# Fitting a minibinder to a DUF5085 domain

The site on this DUF5085 domain-containing protein from Bacillota posed a mixed chemical problem. Nonpolar side chains on its strands and loops lay among lysines, arginines and aspartates, so a binder had to cover greasy surface while accommodating charges of both signs.

Target sequence: MKIKRGPVVFNNVISAKARTDMNEWFHAAREFRNAIIKNGLYSTGPIIYQVANIDEAANEADYIFYVPVNRPVEMKDSGQFSFIELFEFPDVLIVRHADLEEDIEETYDILRECADAYTVKISEPFYNIYLDVYGDGMIDVFAPIVEEGSND

Starting minibinder, 87 residues: RTFVLVIKELKDDDDDDFKAYLYDEFDDNYYEIPYFDDPEDILDNDDYTYYNSYVNEDDDDYFYFFWFTPKDDDEDALENIIKLLSQ

Backbone model:
């Protein structure tokens, strides 16, 4: 059983947007983490990212990175950076992508198939929780379930 | 200065031996914690501020992540944490 359902909650999250080469997203993420540290903040949780607007010909995509930090931060209004006091998803589907060399789209397809089987709607782009275990990376992918939806 | 306690717990019938490492965010390095037994020495300790935990699971293992900072950010913080967590 590899798909779980539950909440995802982090406090005091800074987000950053970047359009970058899909083989170089680690560099953008590391630069963001380094900027957080240079500004006197501490990371208090994993980095999380979303990927959208993929241009396969250019091998580029829009990335949104999220890093929990140790205190509230006042952000200048910009399209690039935002502060989220409560990064909260009360009900998500979660699946582990354990081998980073495998195509993550297969993991995304597992989430989509699970949502169809349980007759729930999930939102995209999915969220990717990057975890580092002694230098080996893995990703927990979560998809928020749209529960508000008593849209009559 | 944030530290991350990373714990691997095997699900099999062996004793509950944990492999534990301390990640130091400032120098981007992992330090092994020998003879690790219990994260409560950090999580229930007034000298540290605990922020978050996360549990990652696969078929054979649990991985626990605990994000915390020492209230006193001194040069001995890393050594003190390792000593505290080593039983």
């Amino acid at each position: 059983m590899k798909i779980k359902r539950g909440p995802v909650v982090f406090n005091n999250v800074i987000s950053a947007k970047a359009r970058t080469d899909m083989n170089e997203w680690f560099h953008a993420a590391r630069e963001f983490r380094n900027a957080i540290i240079k500004n006197g903040l501490y990371s208090t949780g994993p980095i999380i990212y979303q990927v959208a607007n993929i241009d396969e010909a250019a091998n580029e995509a829009d990335y949104i990175f999220y890093v929990p930090v140790n205190r509230p931060v006042e952000m200048k209004d910009s399209g690039q950076f935002s502060f989220i006091e409560l990064f909260e998803f009360p009900d998500v589907l979660i699946v582990r992508h354990a081998d980073l060399e495998e195509d993550i789209e297969e993991t995304y397809d597992i989430l989509r198939e699970c949502a169809d089987a349980y007759t729930v709607k999930i939102s995209e782009p999915f969220y990717n929780i990057y975890l580092d275990v002694y230098g080996d990376g893995m990703i927990d992918v979560f998809a928020p379930i749209v529960e508000e939806g008593s849209n009559d | 200065r944030t530290f991350v306690l990373v714990i691997k717990e095997l699900k099999d019938d062996d004793d509950d031996d944990f492999k534990a490492y301390l990640y130091d965010e400032f120098d981007d390095n992992y330090y092994e914690i020998p003879y690790f037994d219990d994260p409560e020495d950090i999580l229930d300790n007034d000298d540290y501020t605990y922020y978050n935990s996360y549990v990652n699971e696969d078929d054979d293992d649990y991985f626990y992540f605990f994000w915390f900072t020492p209230k006193d950010d001194d040069e001995d913080a890393l050594e003190n944490i390792i000593k505290l967590l080593s039983q």

Every structure and outcome described here was predicted by computation, and none was measured. Each variant was made from the best design so far, called the template, and compared with it.

## The helix and the nonpolar patch

Y23W, in the binder's second strand, scored level with the template and was not kept. Tyr23 had hydrogen-bonded to target Arg33, whereas tryptophan lay against that arginine, apparently an even trade.

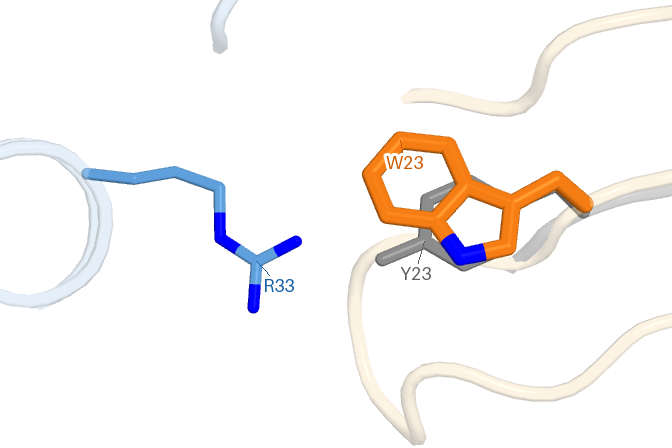
Y23W beside target Arg33, with the old side chain gray, the new one orange and the target's residues blue. Throughout, dashed lines are the polar contacts of just the one model drawn; the discussion ignores those that don't recur across predictions.

F63Y, in the fifth strand, scored above the template and was carried forward. Phe63 had rested on target Val133, and tyrosine held that contact while also reaching Met138. Wider coverage of this nonpolar patch may explain the gain.

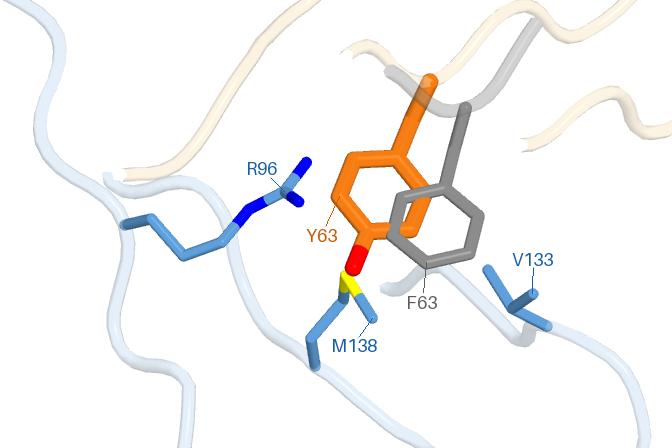
F63Y with target Arg96, Val133 and Met138.

The combination of Y21W in the second strand, N52T in the fourth and D59Y in a loop scored below the template. Trp21 kept target Val133 but lost Tyr134, and Thr52 gave up the asparagine's hydrogen bond to the backbone of target Thr44. Position 59 switched its hydrogen bond from the target backbone at Met1 to that at Arg96, while binder Glu57 lost its salt bridge to target Lys4. No single substitution could be blamed.

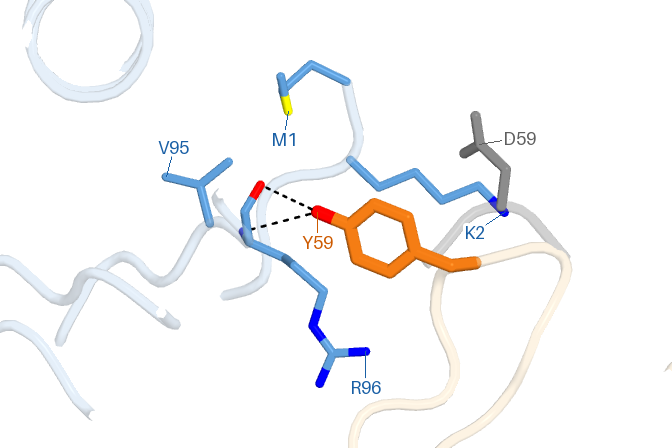
D59Y with target Met1, Lys2, Val95 and Arg96.

Back in the second strand, Y23K scored below the template. Lysine exchanged the hydrogen bond to target Arg33 for a salt bridge to Asp132. Binder Glu25 also lost its hydrogen bond to target Ser43, and binder Asp28 its salt bridge to target Arg30. A positive charge may have suited the neighborhood of this arginine-bearing helix less well than either aromatic ring.

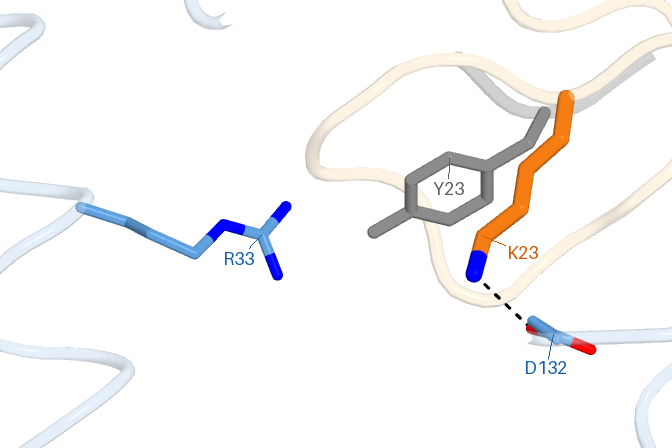
Y23K with target Arg33 and Asp132.

With D28H in the third strand, the design scored below the template. The aspartate had paired with target Arg30, but histidine, largely neutral, found no lasting partner. This suggested that the helix favored a negative charge here.

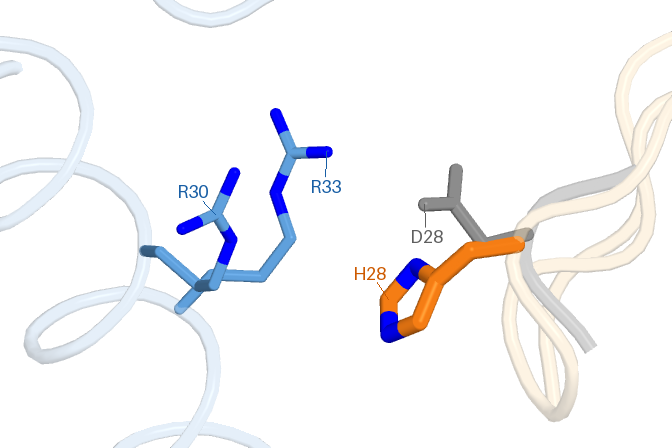
D28H with target Arg30 and Arg33.

## The target's loops and the neighboring strands

A variant joining the loop substitutions R1K and T2V to Y51N in the fourth strand scored below the template. Lys1, like arginine, only grazed target Tyr42. Val2 lay against target Tyr42 and Thr44 but lacked threonine's hydrogen bond to the Ser43 backbone, and Asn51 kept target Thr44 while losing Asn70. Polar contacts from binder Tyr23, Glu25 and Asp28 vanished too, leaving several possible causes.

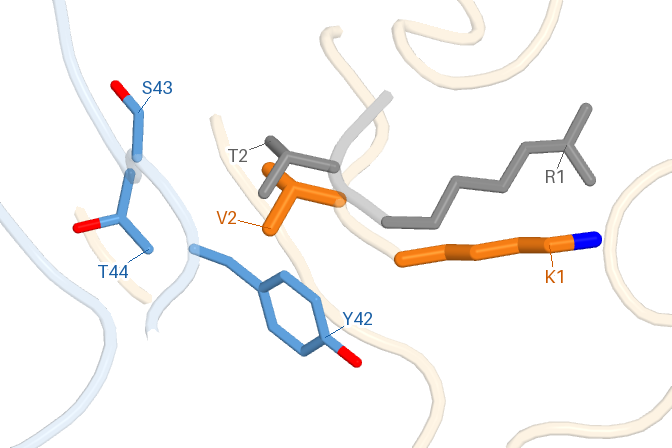
T2V and R1K with target Tyr42, Ser43 and Thr44.

Together, V6I in the first strand, Y30T in the third and Y35K in a loop scored above the template, and all were retained. Ile6 met target Val133 as valine had, with a slightly larger nonpolar group. Thr30 stayed against target Tyr134 but shed the tyrosine's hydrogen bonds to Asp132, and position 35 had no persistent contact before or after. Elsewhere, binder Glu25 gained contacts with target Arg33 and Ile37, and binder Asp28 with Arg33. A better seat on the helix was plausible, though the credit could not be divided.

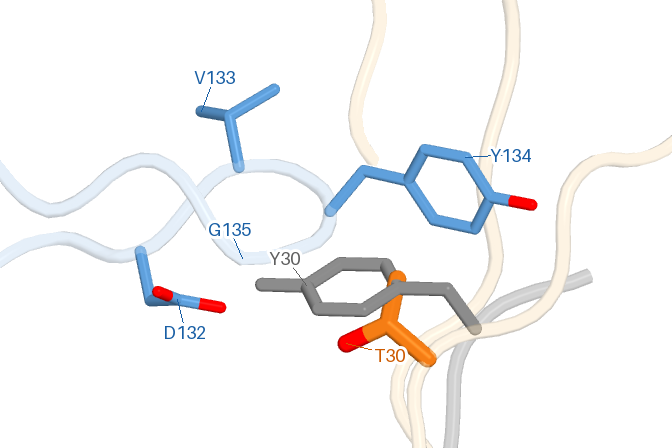
Y30T with target Asp132, Val133, Tyr134 and Gly135.

The fifth-strand substitution D61E scored below the new template. Asp61 had lacked a stable partner, whereas the longer glutamate formed a salt bridge to target Arg96, and binder Glu57 and Asp58 gained salt bridges as well. These contacts did not explain the decline.

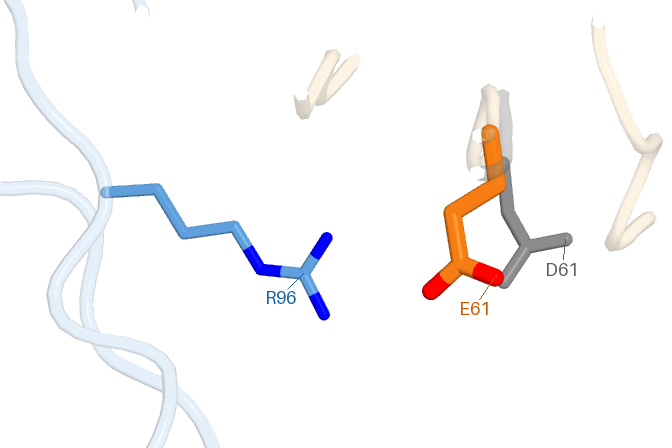
D61E with target Arg96.

Y51L, in the fourth strand, gave a variant that scored below the template. Tyrosine had spanned target Thr44 and Asn70, but leucine reached only Thr44, and binder Trp67 lost its hydrogen bond to the backbone of target Gly45. Asparagine had also missed Asn70, so the reach of tyrosine probably mattered.

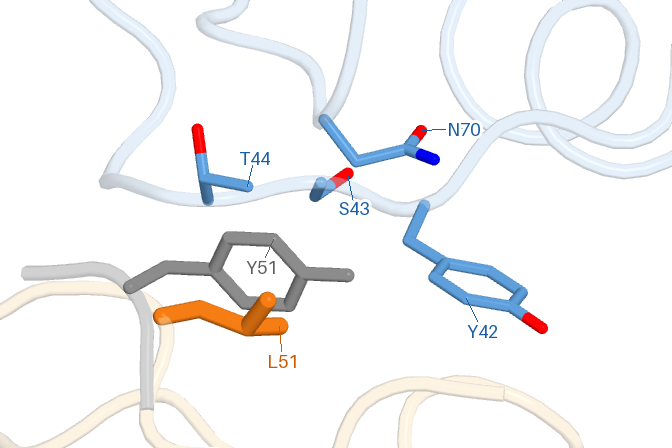
Y51L with target Tyr42, Ser43, Thr44 and Asn70.

## The charged strands and the rim

N56S, further along the fourth strand, scored above the template and was adopted. Asn56 had hydrogen-bonded to target Asp140. Serine preserved that link and added side-chain and backbone hydrogen bonds to target Arg96, while binder Glu57 and Asp58 gained contacts with target Lys2. A small hydroxyl, able both to donate and to accept, seemed well suited to these opposite charges.

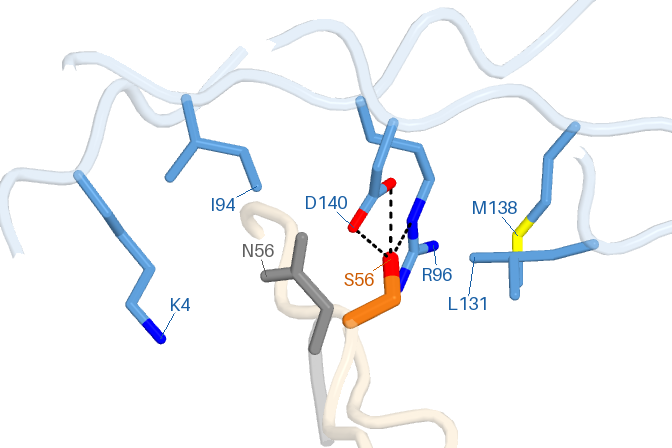
N56S with target Lys4, Ile94, Arg96, Leu131, Met138 and Asp140.

The fifth-strand reversion Y63F scored about even with the template, so tyrosine stayed. Tyr63 now lay against target Arg96 and Met138, and phenylalanine touched both, plus Val133. The earlier gain may therefore have come from reaching Met138, which in this setting either ring could do.

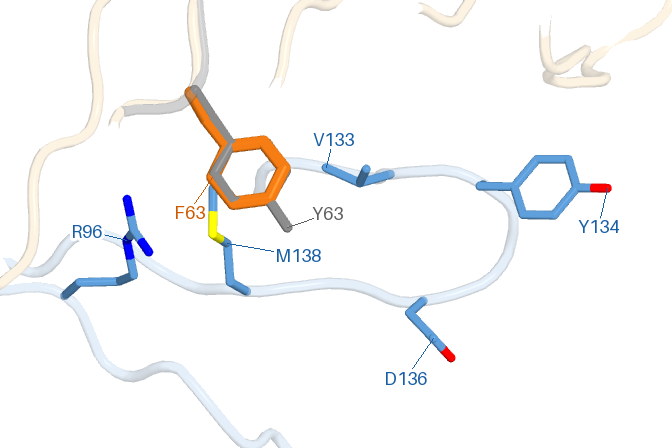
Y63F with target Arg96, Val133, Tyr134, Asp136 and Met138.

Combining Y63F with R1M at the amino terminus and E57Y in the fourth strand left the score essentially unchanged, and the template stood. Phe63 behaved as before, and binder Met1 made a backbone hydrogen bond to target Tyr42, which arginine had only brushed. Tyr57 lost glutamate's salt bridges to target Lys2 and Lys4, but still lay against both and added a backbone hydrogen bond to Lys4. Gains and losses may have canceled.

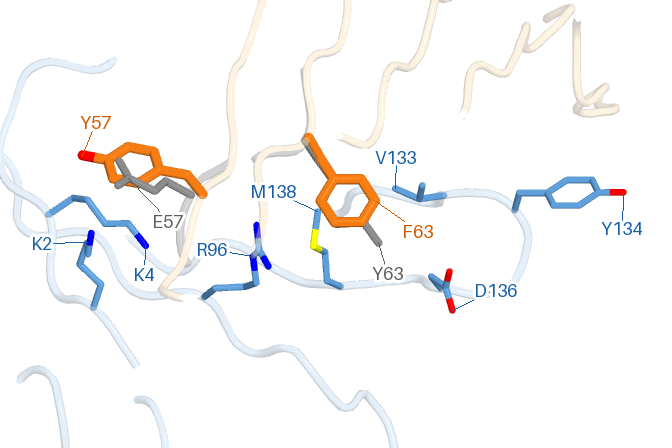
E57Y and Y63F with target residues including Lys2, Lys4, Arg96, Val133 and Met138.

In the fourth strand, S56V scored below the template. Valine nestled against target Arg96, Leu131 and Met138 but made none of serine's hydrogen bonds, and binder Glu57 lost its salt bridge to target Lys4. Nonpolar contact apparently could not repay the lost bonds to the charged groups.

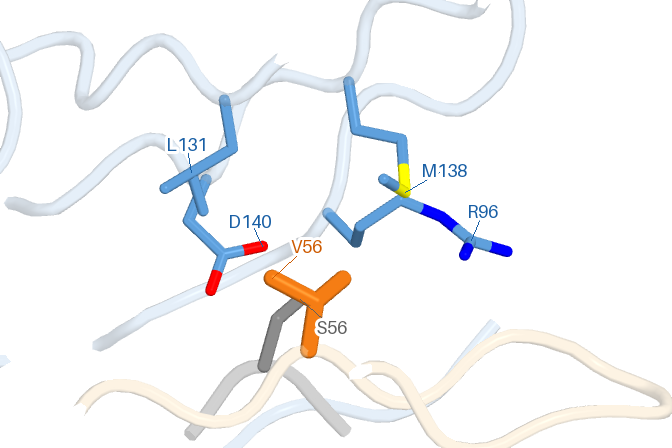
S56V with target Arg96, Leu131, Met138 and Asp140.

R1K alone scored on a par with the template and was set aside. Either side chain merely skimmed target Tyr42 from the binder's terminus, so this substitution was an unlikely cause of the earlier decline with T2V and Y51N.

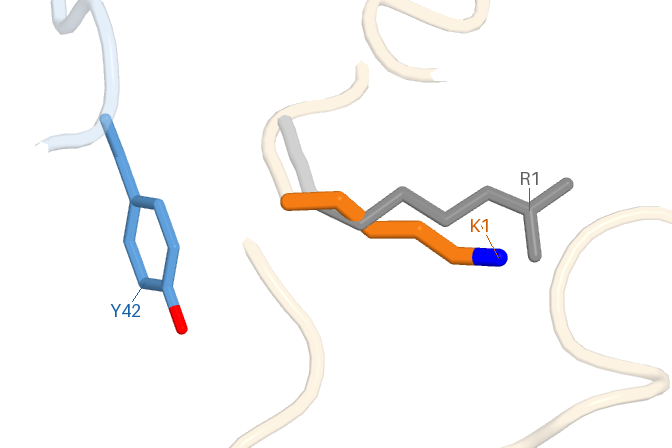
R1K with target Tyr42.

The fourth-strand variant S56D scored below the template. In place of serine's hydrogen bonds, aspartate formed salt bridges to target Lys4 and Arg96, but its charge sat close to target Asp140. Binder Tyr54 also stopped resting against Asp140. Repulsion between the carboxylates probably outweighed the new pairings.

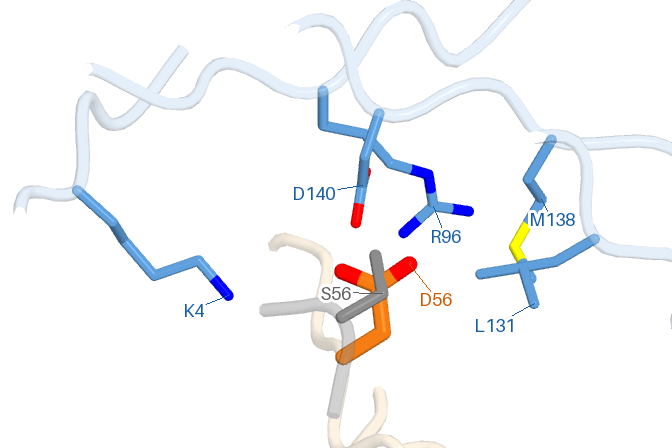
S56D with target Lys4, Arg96, Leu131, Met138 and Asp140.

R1H at the terminus, D58E in the fourth strand and D59T in the following loop together scored much like the template and were not kept. His1 remained marginal at target Tyr42. Glu58 preserved the aspartate's contacts with target Lys2 and Arg96 and added Met1, while Thr59 lost the hydrogen bond to that methionine's backbone. The rim seemed to tolerate the exchange.

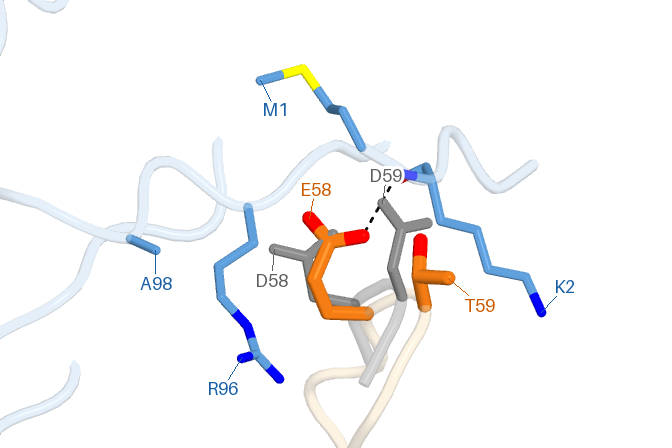
D58E and D59T with target Met1, Lys2, Arg96 and Ala98.

## The whole interface

The best design carried V6I, Y30T, Y35K, N56S and F63Y. It scored far above the start, and its interface was predicted with confidence.

Final sequence: RTFVLIIKELKDDDDDDFKAYLYDEFDDNTYEIPKFDDPEDILDNDDYTYYNSYVSEDDDDYYYFFWFTPKDDDEDALENIIKLLSQ

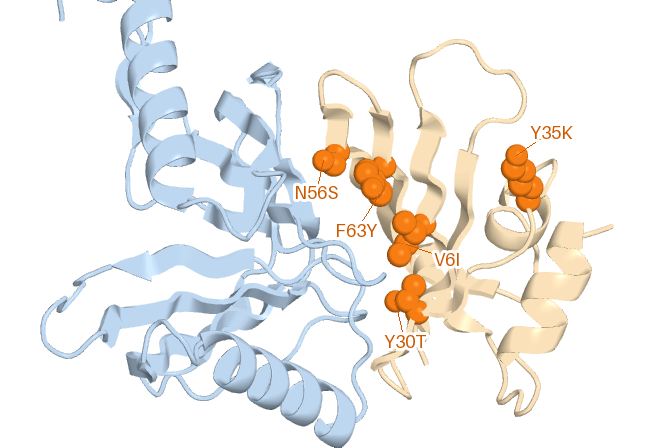
The final complex, with the target pale blue, the binder pale orange and the side chains that differ from the start as orange spheres.

The predictions favored an interface carried largely by the binder's fourth and fifth strands. Tyr54, Phe65 and an aromatic ring at position 63 covered the target patch of Ile129, Leu131, Val133 and Met138. Binder Trp67 lay along the target loop from Thr44 to Pro46, and binder Tyr51 reached from Thr44 to Asn70. Positions 54, 65 and 67 were never varied, so their importance was inferred from contacts alone.

Around these rings, the models preferred a small, neutral hydrogen-bonding residue at binder position 56, linking target Arg96 and Asp140, and an acid at position 28 facing the helix's arginines. Acids at binder positions 57 to 59 complemented the target's basic amino-terminal end but could be replaced in some combinations, and position 1 was permissive. The predictions disfavored valine or aspartate at 56, lysine at 23, histidine at 28, glutamate at 61 and smaller side chains at 51. A new salt bridge was not enough, by itself, to improve predicted binding.